# Minibinder design review: a LytTR family DNA-binding domain-containing protein

The target was a LytTR family DNA-binding domain-containing protein from Nibrella.

Target sequence: MKVVDNKAYILWKGKRREIPLSQIIQVTSMGQYCKFHLEDGEQIITTANLRKAHSFLPVFWRIHWTRLVNPQHIRTWVRRSGLLVLSNGEKCQIADGRLPAFREQHRLWKPNPNTYLRA

Starting minibinder: DEIKQIKKHIKNEKKMIKILEKAAKKAKKKPMTKKELKKFLKKELGKDEELIEDMLDPFDDEIITAKQMKKALKTMKEELKEMEELLKEQ

Predicted complex (target, then binder):
């Protein structure tokens, strides 16, 4: 797996996939693998675990030990509960111990206006 | 070849589950610090620093209870089931 020019290049079962980062809503853990969740509902499995996937996707935010989110796909952050609602309507919880880092990342982040409300 | 890799990762996940179950039994008597858990994991896994870091990822607190370890184990077992289903689809 590599990331160049806002595209992820993923090799799985001998087939190379070229995926714009804007199409990736989130990445979830699957043991020593992880799953890329795309806007169209497709899930792509990679042989990298979540920590390694995050090293290639530093612009994504690790809100839980099982979950990386693309900040472009965060539709709502409910500050009181730490609840996120993603662009596909999925709800996920920021782990309590990761809230300080999330708060700082959110404070500094400036969304691209053309992709912010893509849902 | 991919079937072989999936089987290897399933075996490793089962090993990680067994090691964390041992840690949970010890933490029942007294919760562990993250440093103590890391030392325990180094003893069980040796020089595999990446795997040790992966096993510490569930734990954000300095003091880690048996309850927290059991919660992580539940998730790891669910992920193991997903990997086993992937193997069946091959």
């Amino acid at each position: 797996m590599k990331v160049v020019d806002n595209k992820a290049y993923i090799l799985w079962k001998g087939k190379r996939r070229e995926i714009p980062l804007s199409q990736i809503i989130q990445v979830t853990s699957m043991g020593q693998y992880c799953k890329f969740h795309l806007e169209d509902g497709e899930q792509i499995i990679t042989t990298a675990n979540l920590r390694k996937a995050h090293s290639f996707l530093p612009v994504f935010w690790r809100i839980h030990w099982t979950r990386l989110v693309n900040p472009q796909h965060i539709r709502t952050w409910v500050r009181r509960s730490g609840l996120l609602v993603l662009s596909n309507g999925e709800k996920c919880q920021i782990a309590d111990g990761r809230l300080p880092a999330f708060r700082e990342q959110h404070r500094l982040w400036k969304p691209n206006p053309n992709t912010y409300l893509r849902a | 070849d991919e079937i072989k890799q999936i089987k290897k990762h399933i075996k490793n996940e089962k090993k990680m589950i067994k090691i964390l179950e041992k840690a949970a039994k010890k933490a029942k008597k007294k919760p562990m610090t993250k440093k103590e858990l890391k030392k325990f994991l180094k003893k069980e896994l040796g020089k595999d620093e990446e795997l040790i870091e992966d096993m510490l990822d569930p734990f954000d607190d300095e003091i880690i209870t048996a309850k927290q370890m059991k919660k992580a184990l539940k998730t790891m077992k669910e992920e193991l089931k997903e990997m086993e289903e992937l193997l069946k689809e091959q």

All structures were computed, and every effect on binding was inferred from those models rather than measured.

## Helix 3, the following loop and the target's arginines

Round 1 introduced D57→Y/E82→L, and the design ranked far worse than the starting sequence. The binder's D57, on helix 3, had formed a salt bridge with target R62 and a backbone hydrogen bond to target R98. Its E82, on helix 4, had paired with target K35 and lain against M30. The mutant could not be placed on the target with confidence. Losing two charge pairs was a plausible cause, but the mutations' shares were unresolved.

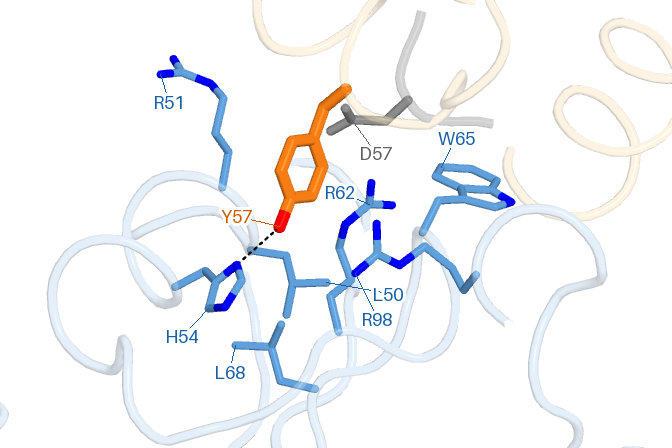
D57→Y near target R51, R62, W65 and R98, with the old side chain gray, the new one orange and target residues blue. Dashes in these pictures mark polar contacts in a single prediction; the text counts only contacts that most of the models share.

In round 2, E13→F/E50→D/D60→P also came out far behind, again with no reliable binding arrangement. Binder E13, on helix 1, had only grazed the target, whereas E50 on helix 3 and D60 in the following loop had formed salt bridges with target R51 and R98, respectively. A shorter acid might have fallen short of R51, and proline both removed a charge and constrained the loop.

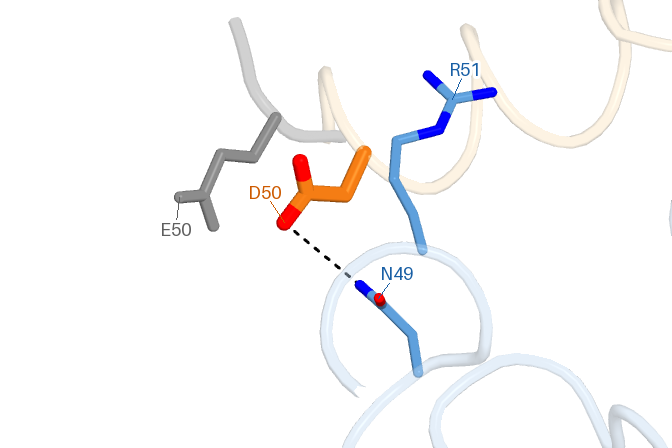
E50→D beside target N49 and R51.

Round 3 tried D57→Q/D60→N, which the calculation strongly disfavored. Binder Q57 still hydrogen-bonded to target R98, and N60 still rested on G97, but the salt bridges to R62 and R98 were gone, along with two contacts elsewhere. Amides can hydrogen-bond but cannot offset an arginine's charge, so neutralizing both positions together probably cost too much.

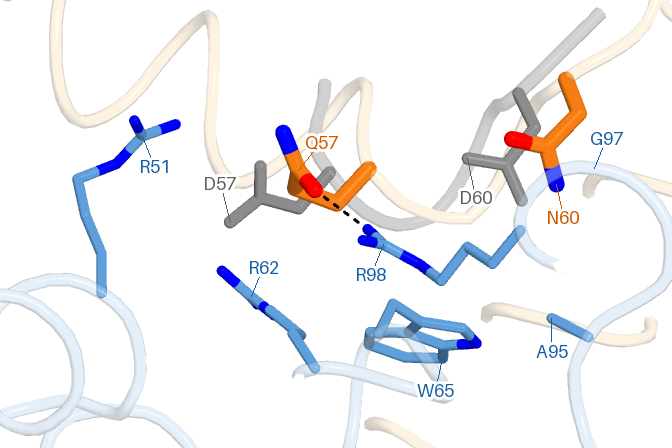
D57→Q/D60→N among target R51, R62, G97 and R98.

With D54→E/P58→V/Q90→D, round 4 scored far below the incumbent, still the starting design. The longer acid at binder position 54 kept its hydrogen bond to target N49 but lost the salt bridge to R51. Valine took over the loop proline's contact with target W65, and the terminal D90 turned a hydrogen bond with target K13 into a salt bridge. Binder L86 also lost contact with target W12. No single change could be blamed, but a new charge pair was evidently no guarantee of improvement.

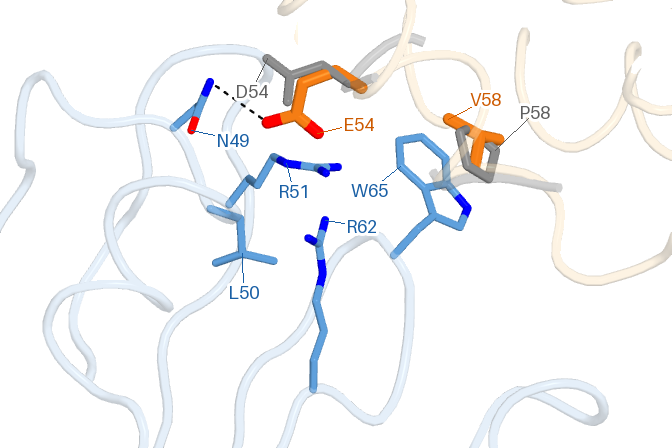
D54→E/P58→V near target N49, R51 and W65.

## Helices 3 and 4, facing target R51 and S29–K35

Round 5 made the single mutation E79→Q, which was predicted to boost binding and became the incumbent. On binder helix 4, glutamine kept the glutamate's hydrogen bond to target S29 and its packing against M30 and G31. A hydrogen bond to the G31 backbone disappeared, as did binder L86's contact with M30, so added contacts did not explain the gain. The glutamate had had no salt bridge, and a neutral amide was probably cheaper to bury there.

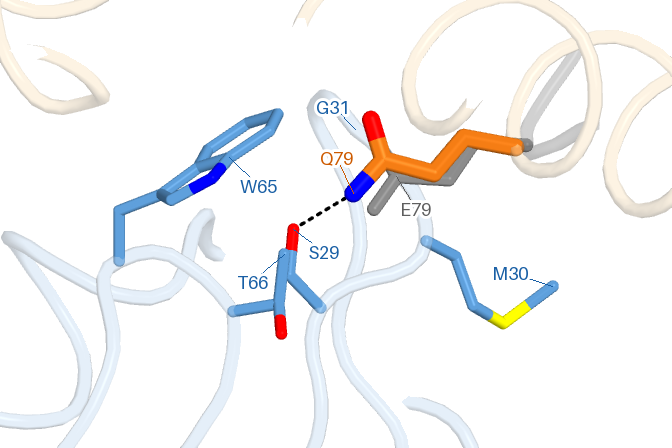
E79→Q beside target S29, M30 and G31.

E13→Q/E53→Q ranked better in round 6, and both mutations were carried forward. Binder position 13 remained marginal to the interface. Position 53, on helix 3, went from a backbone hydrogen bond with target R51 to packing against it, while nearby E50 gained a hydrogen bond to target N49 and a salt bridge to R51. Thinning a crowded group of acids may have let the remaining ones settle better, although neither mutation was tested alone.

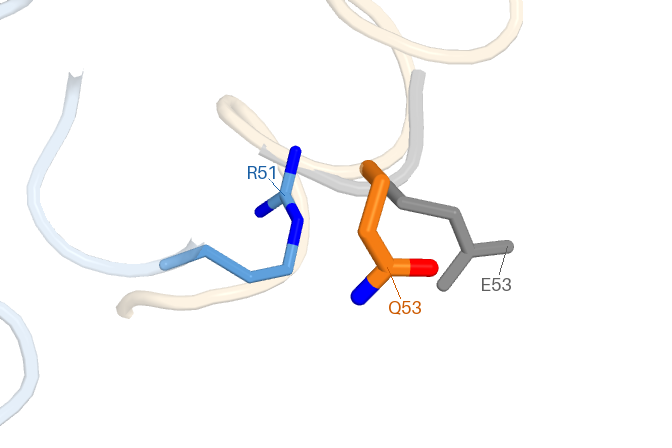
E53→Q next to target R51.

Round 7 combined L56→M/E82→Q/M83→L and finished level with the incumbent, so it was not kept. Binder position 56 had no consistent target contact with either side chain. Q82 gave up the salt bridge to target K35 but stayed against M30, and L83 kept only Y33 of methionine's two partners, M30 and Y33. The K35 pairing therefore looked dispensable.

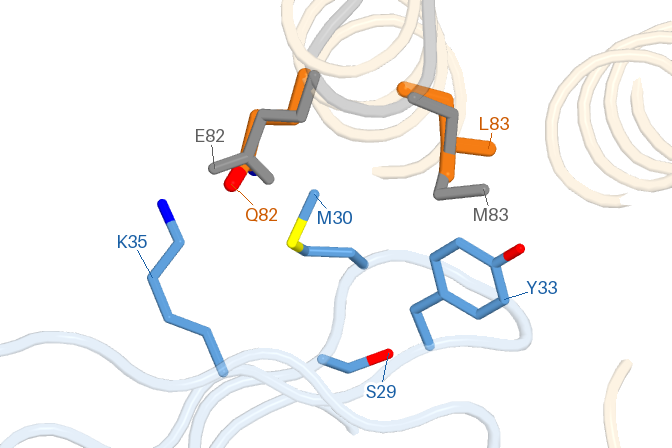
E82→Q/M83→L near target M30, Y33 and K35.

Round 8 tested M83→L alone, and the ranking hardly moved. The branched leucine only brushed target M30 and Y33, where the longer methionine had packed against both. Close packing there seemed to matter little in this background, and the incumbent kept methionine.

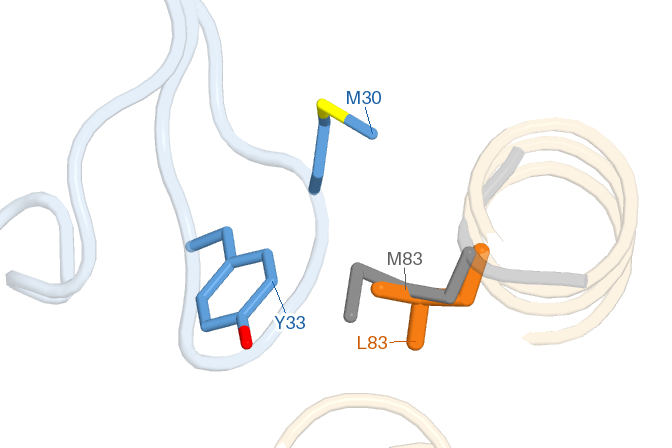
M83→L facing target M30 and Y33.

## The loop at target W65 and R98, and other sites

In round 9, N12→R/P58→G was predicted to diminish binding. Arginine on binder helix 1 preserved asparagine's hydrogen bond to target Q32 and added packing against it. Glycine, however, left position 58 with little contact to target W65. Losing a nonpolar surface against the tryptophan and loosening the loop was the likelier explanation, though the arginine could not be cleared.

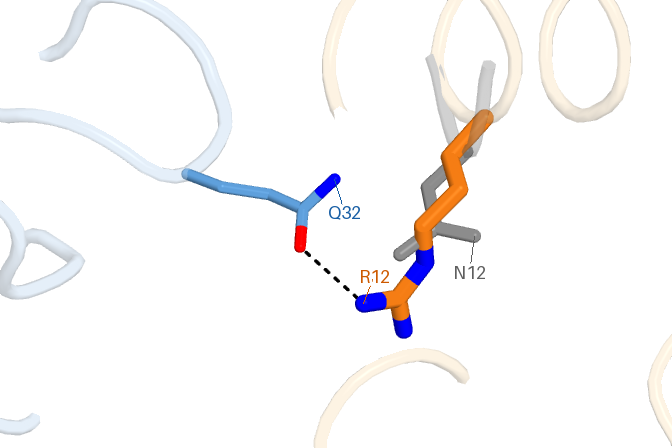
N12→R beside target Q32.

Round 10's N12→P/E50→M/D60→K ranked far worse. Binder P12 lost the hydrogen bond to target Q32 and put a helix breaker into helix 1. M50 retained none of glutamate's bonds to target N49 and R51. K60 brought a positive charge close to target R98, replacing attraction with likely repulsion. Binder L86 also lost contact with target W12 and Y33, and new contacts from binder E2 and Q53 did not compensate.

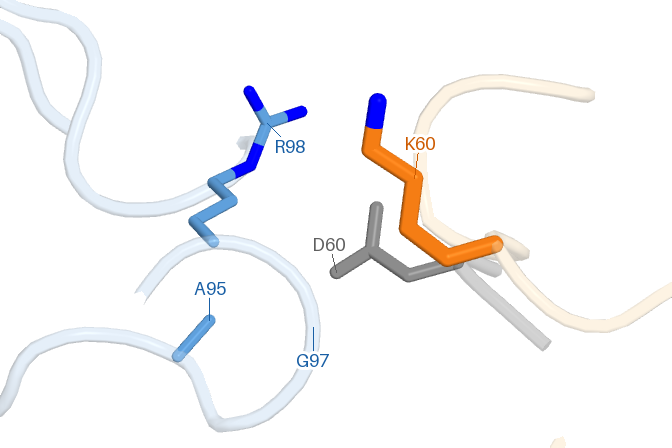
D60→K near target A95, G97 and R98.

M55→L, in round 11, made no appreciable difference to the prediction and was dropped. Neither side chain at this helix 3 position engaged the target steadily, consistent with a neutral exchange of similar hydrophobic residues.

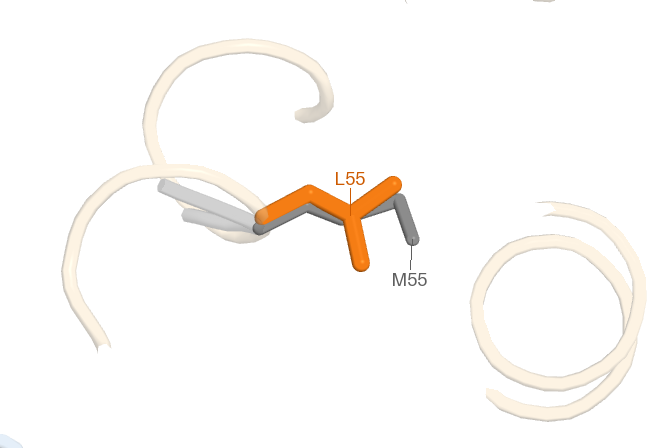
M55→L, with no target residue close enough to be drawn.

Round 12 brought D60→S/E82→R/E89→P and fell far behind. Binder S60 still touched target G97 but lost both the salt bridge and the packing with R98. R82 barely reached target M30 and put a positive side chain where an acid had paired with K35. Position 89 stayed out of contact, although proline could have disturbed the end of helix 4. Contacts shifted elsewhere too, including the loss of binder L86 against target W12, suggesting a wider disturbance.

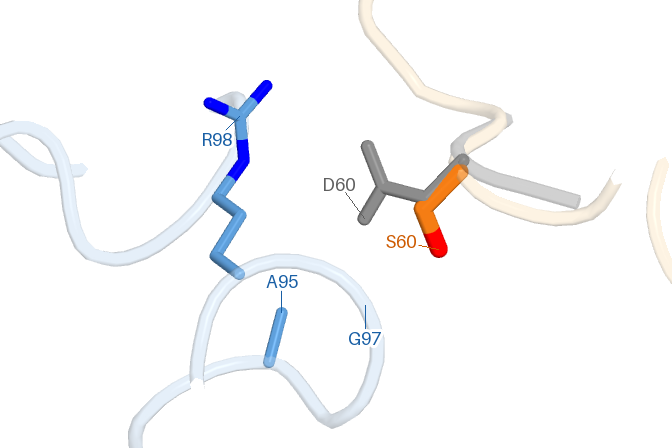
D60→S near target A95, G97 and R98.

The calculation neither favored nor disfavored K30→R/P58→A/D60→Q in round 13, and the incumbent stood. Binder position 30, in a loop, had no regular partner before or after. Alanine kept the contact with target W65 that glycine had largely lost. Q60 lacked the salt bridge but still lay against target G97 and R98. The charge at 60 thus seemed negotiable, at least with D57 intact and a neutral side chain long enough to pack on R98.

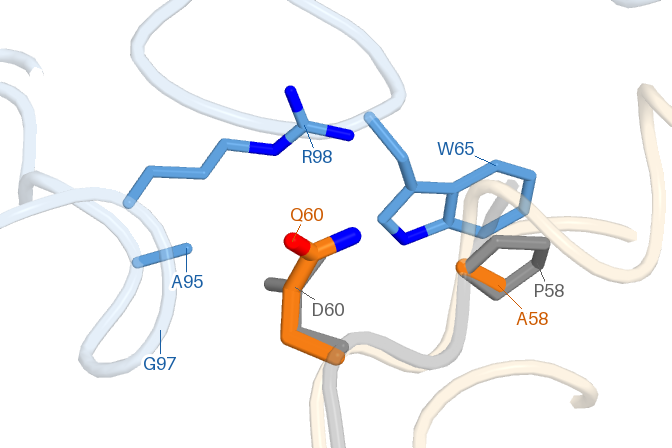
P58→A/D60→Q near target W65, G97 and R98.

## Helices 1 and 4 around target M30, Q32 and Y33

Round 14, H9→K/Q53→L/P58→A, scored on a par with the incumbent and was set aside. Like histidine, lysine on binder helix 1 packed against target Q32 and Y33 and hydrogen-bonded to Q32, now through the backbone. L53 and A58 maintained the contacts with target R51 and W65. Binder E50 and D54 both lost their salt bridges to R51, while D57 gained packing on R62. This cautioned against explaining earlier setbacks by an R51 salt bridge alone.

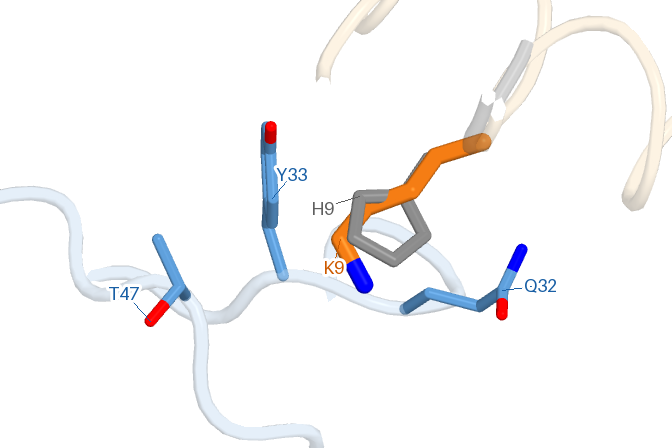
H9→K beside target Q32, Y33 and T47.

Q79→H/E89→H left predicted binding essentially unchanged in round 15 and was not adopted. Binder H79 hydrogen-bonded to the backbone of target S29 and G31, and added S29 and W65 to glutamine's packing partners. Position 89 again had no lasting contact. A second largely neutral, polar residue apparently suited position 79, but its extra contacts brought no evident advantage.

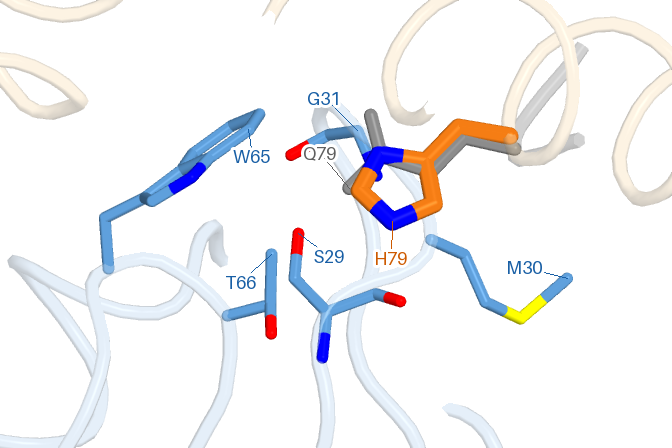
Q79→H among target S29, M30, G31 and W65.

In round 16, Q5→K ranked alongside the incumbent without displacing it. Both side chains on binder helix 1 merely skimmed target Y33, so the added charge probably sat too far out to matter.

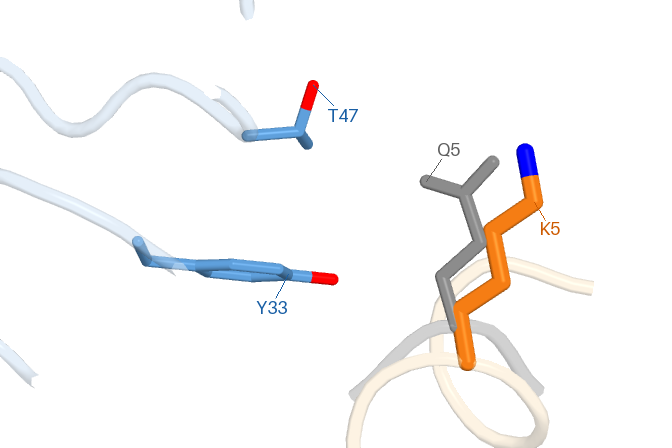
Q5→K near target Y33 and T47.

Round 17 applied H9→A/E82→Q/M83→L, which came out ahead in the prediction and became the incumbent. Binder A9 gave up histidine's contacts with target Q32 but stayed against Y33, and binder I6 gained a backbone hydrogen bond to Y33. Q82 again shed the K35 salt bridge while keeping M30, and this time L83 packed against both M30 and Y33. Since the two helix 4 mutations had been neutral alongside L56→M in round 7, the smaller residue at 9 may have let the helices seat better around Y33. H9→A was never isolated, however, so the gain belonged to the combination.

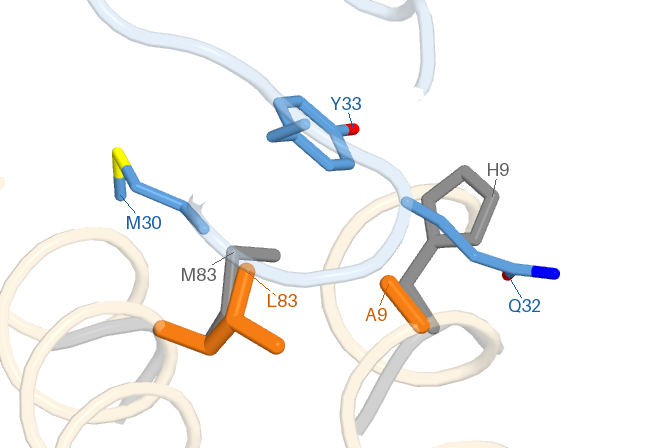
H9→A/M83→L around target M30, Q32 and Y33.

## What the target wants from a binder

The best design was that of round 17, carrying H9→A/E13→Q/E53→Q/E79→Q/E82→Q/M83→L. It ranked far better than the start, and its interface was predicted with confidence.

Final sequence: DEIKQIKKAIKNQKKMIKILEKAAKKAKKKPMTKKELKKFLKKELGKDEELIQDMLDPFDDEIITAKQMKKALKTMKEQLKQLEELLKEQ

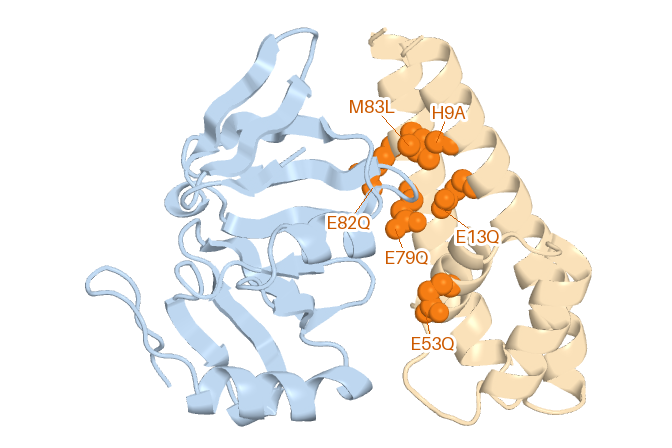
The final complex, with the target pale blue, the binder pale orange and side chains that differ from the start as orange spheres.

Facing the target's arginines, the predictions favored keeping binder E50 and D54 at N49 and R51, D57 at R51 and R62, and D60 at R98, with neutral Q53 among them. Glutamine was tolerated at 60, and proline or alanine suited position 58 against target W65, which binder T75 also touched.

Around target S29–Y33, they favored uncharged side chains. Glutamine at binder 79 was the one gain traced to a single mutation, and histidine appeared comparable. The best design placed Q82 against target M30, and I6, A9, L83 and L86 around Y33, with L86 also reaching W12, M30 and I45. Binder N12 supplied a hydrogen bond to target Q32.

The changes to avoid came from combined mutations and remained provisional. The calculation disfavored designs that removed the acids at both 57 and 60, put tyrosine at 57, replaced E50 or D54 even with the other acid, or used glycine or valine at 58. It also disfavored those with a positive charge at 60 or 82, serine at 60, or a new proline in a helix or the contact loop.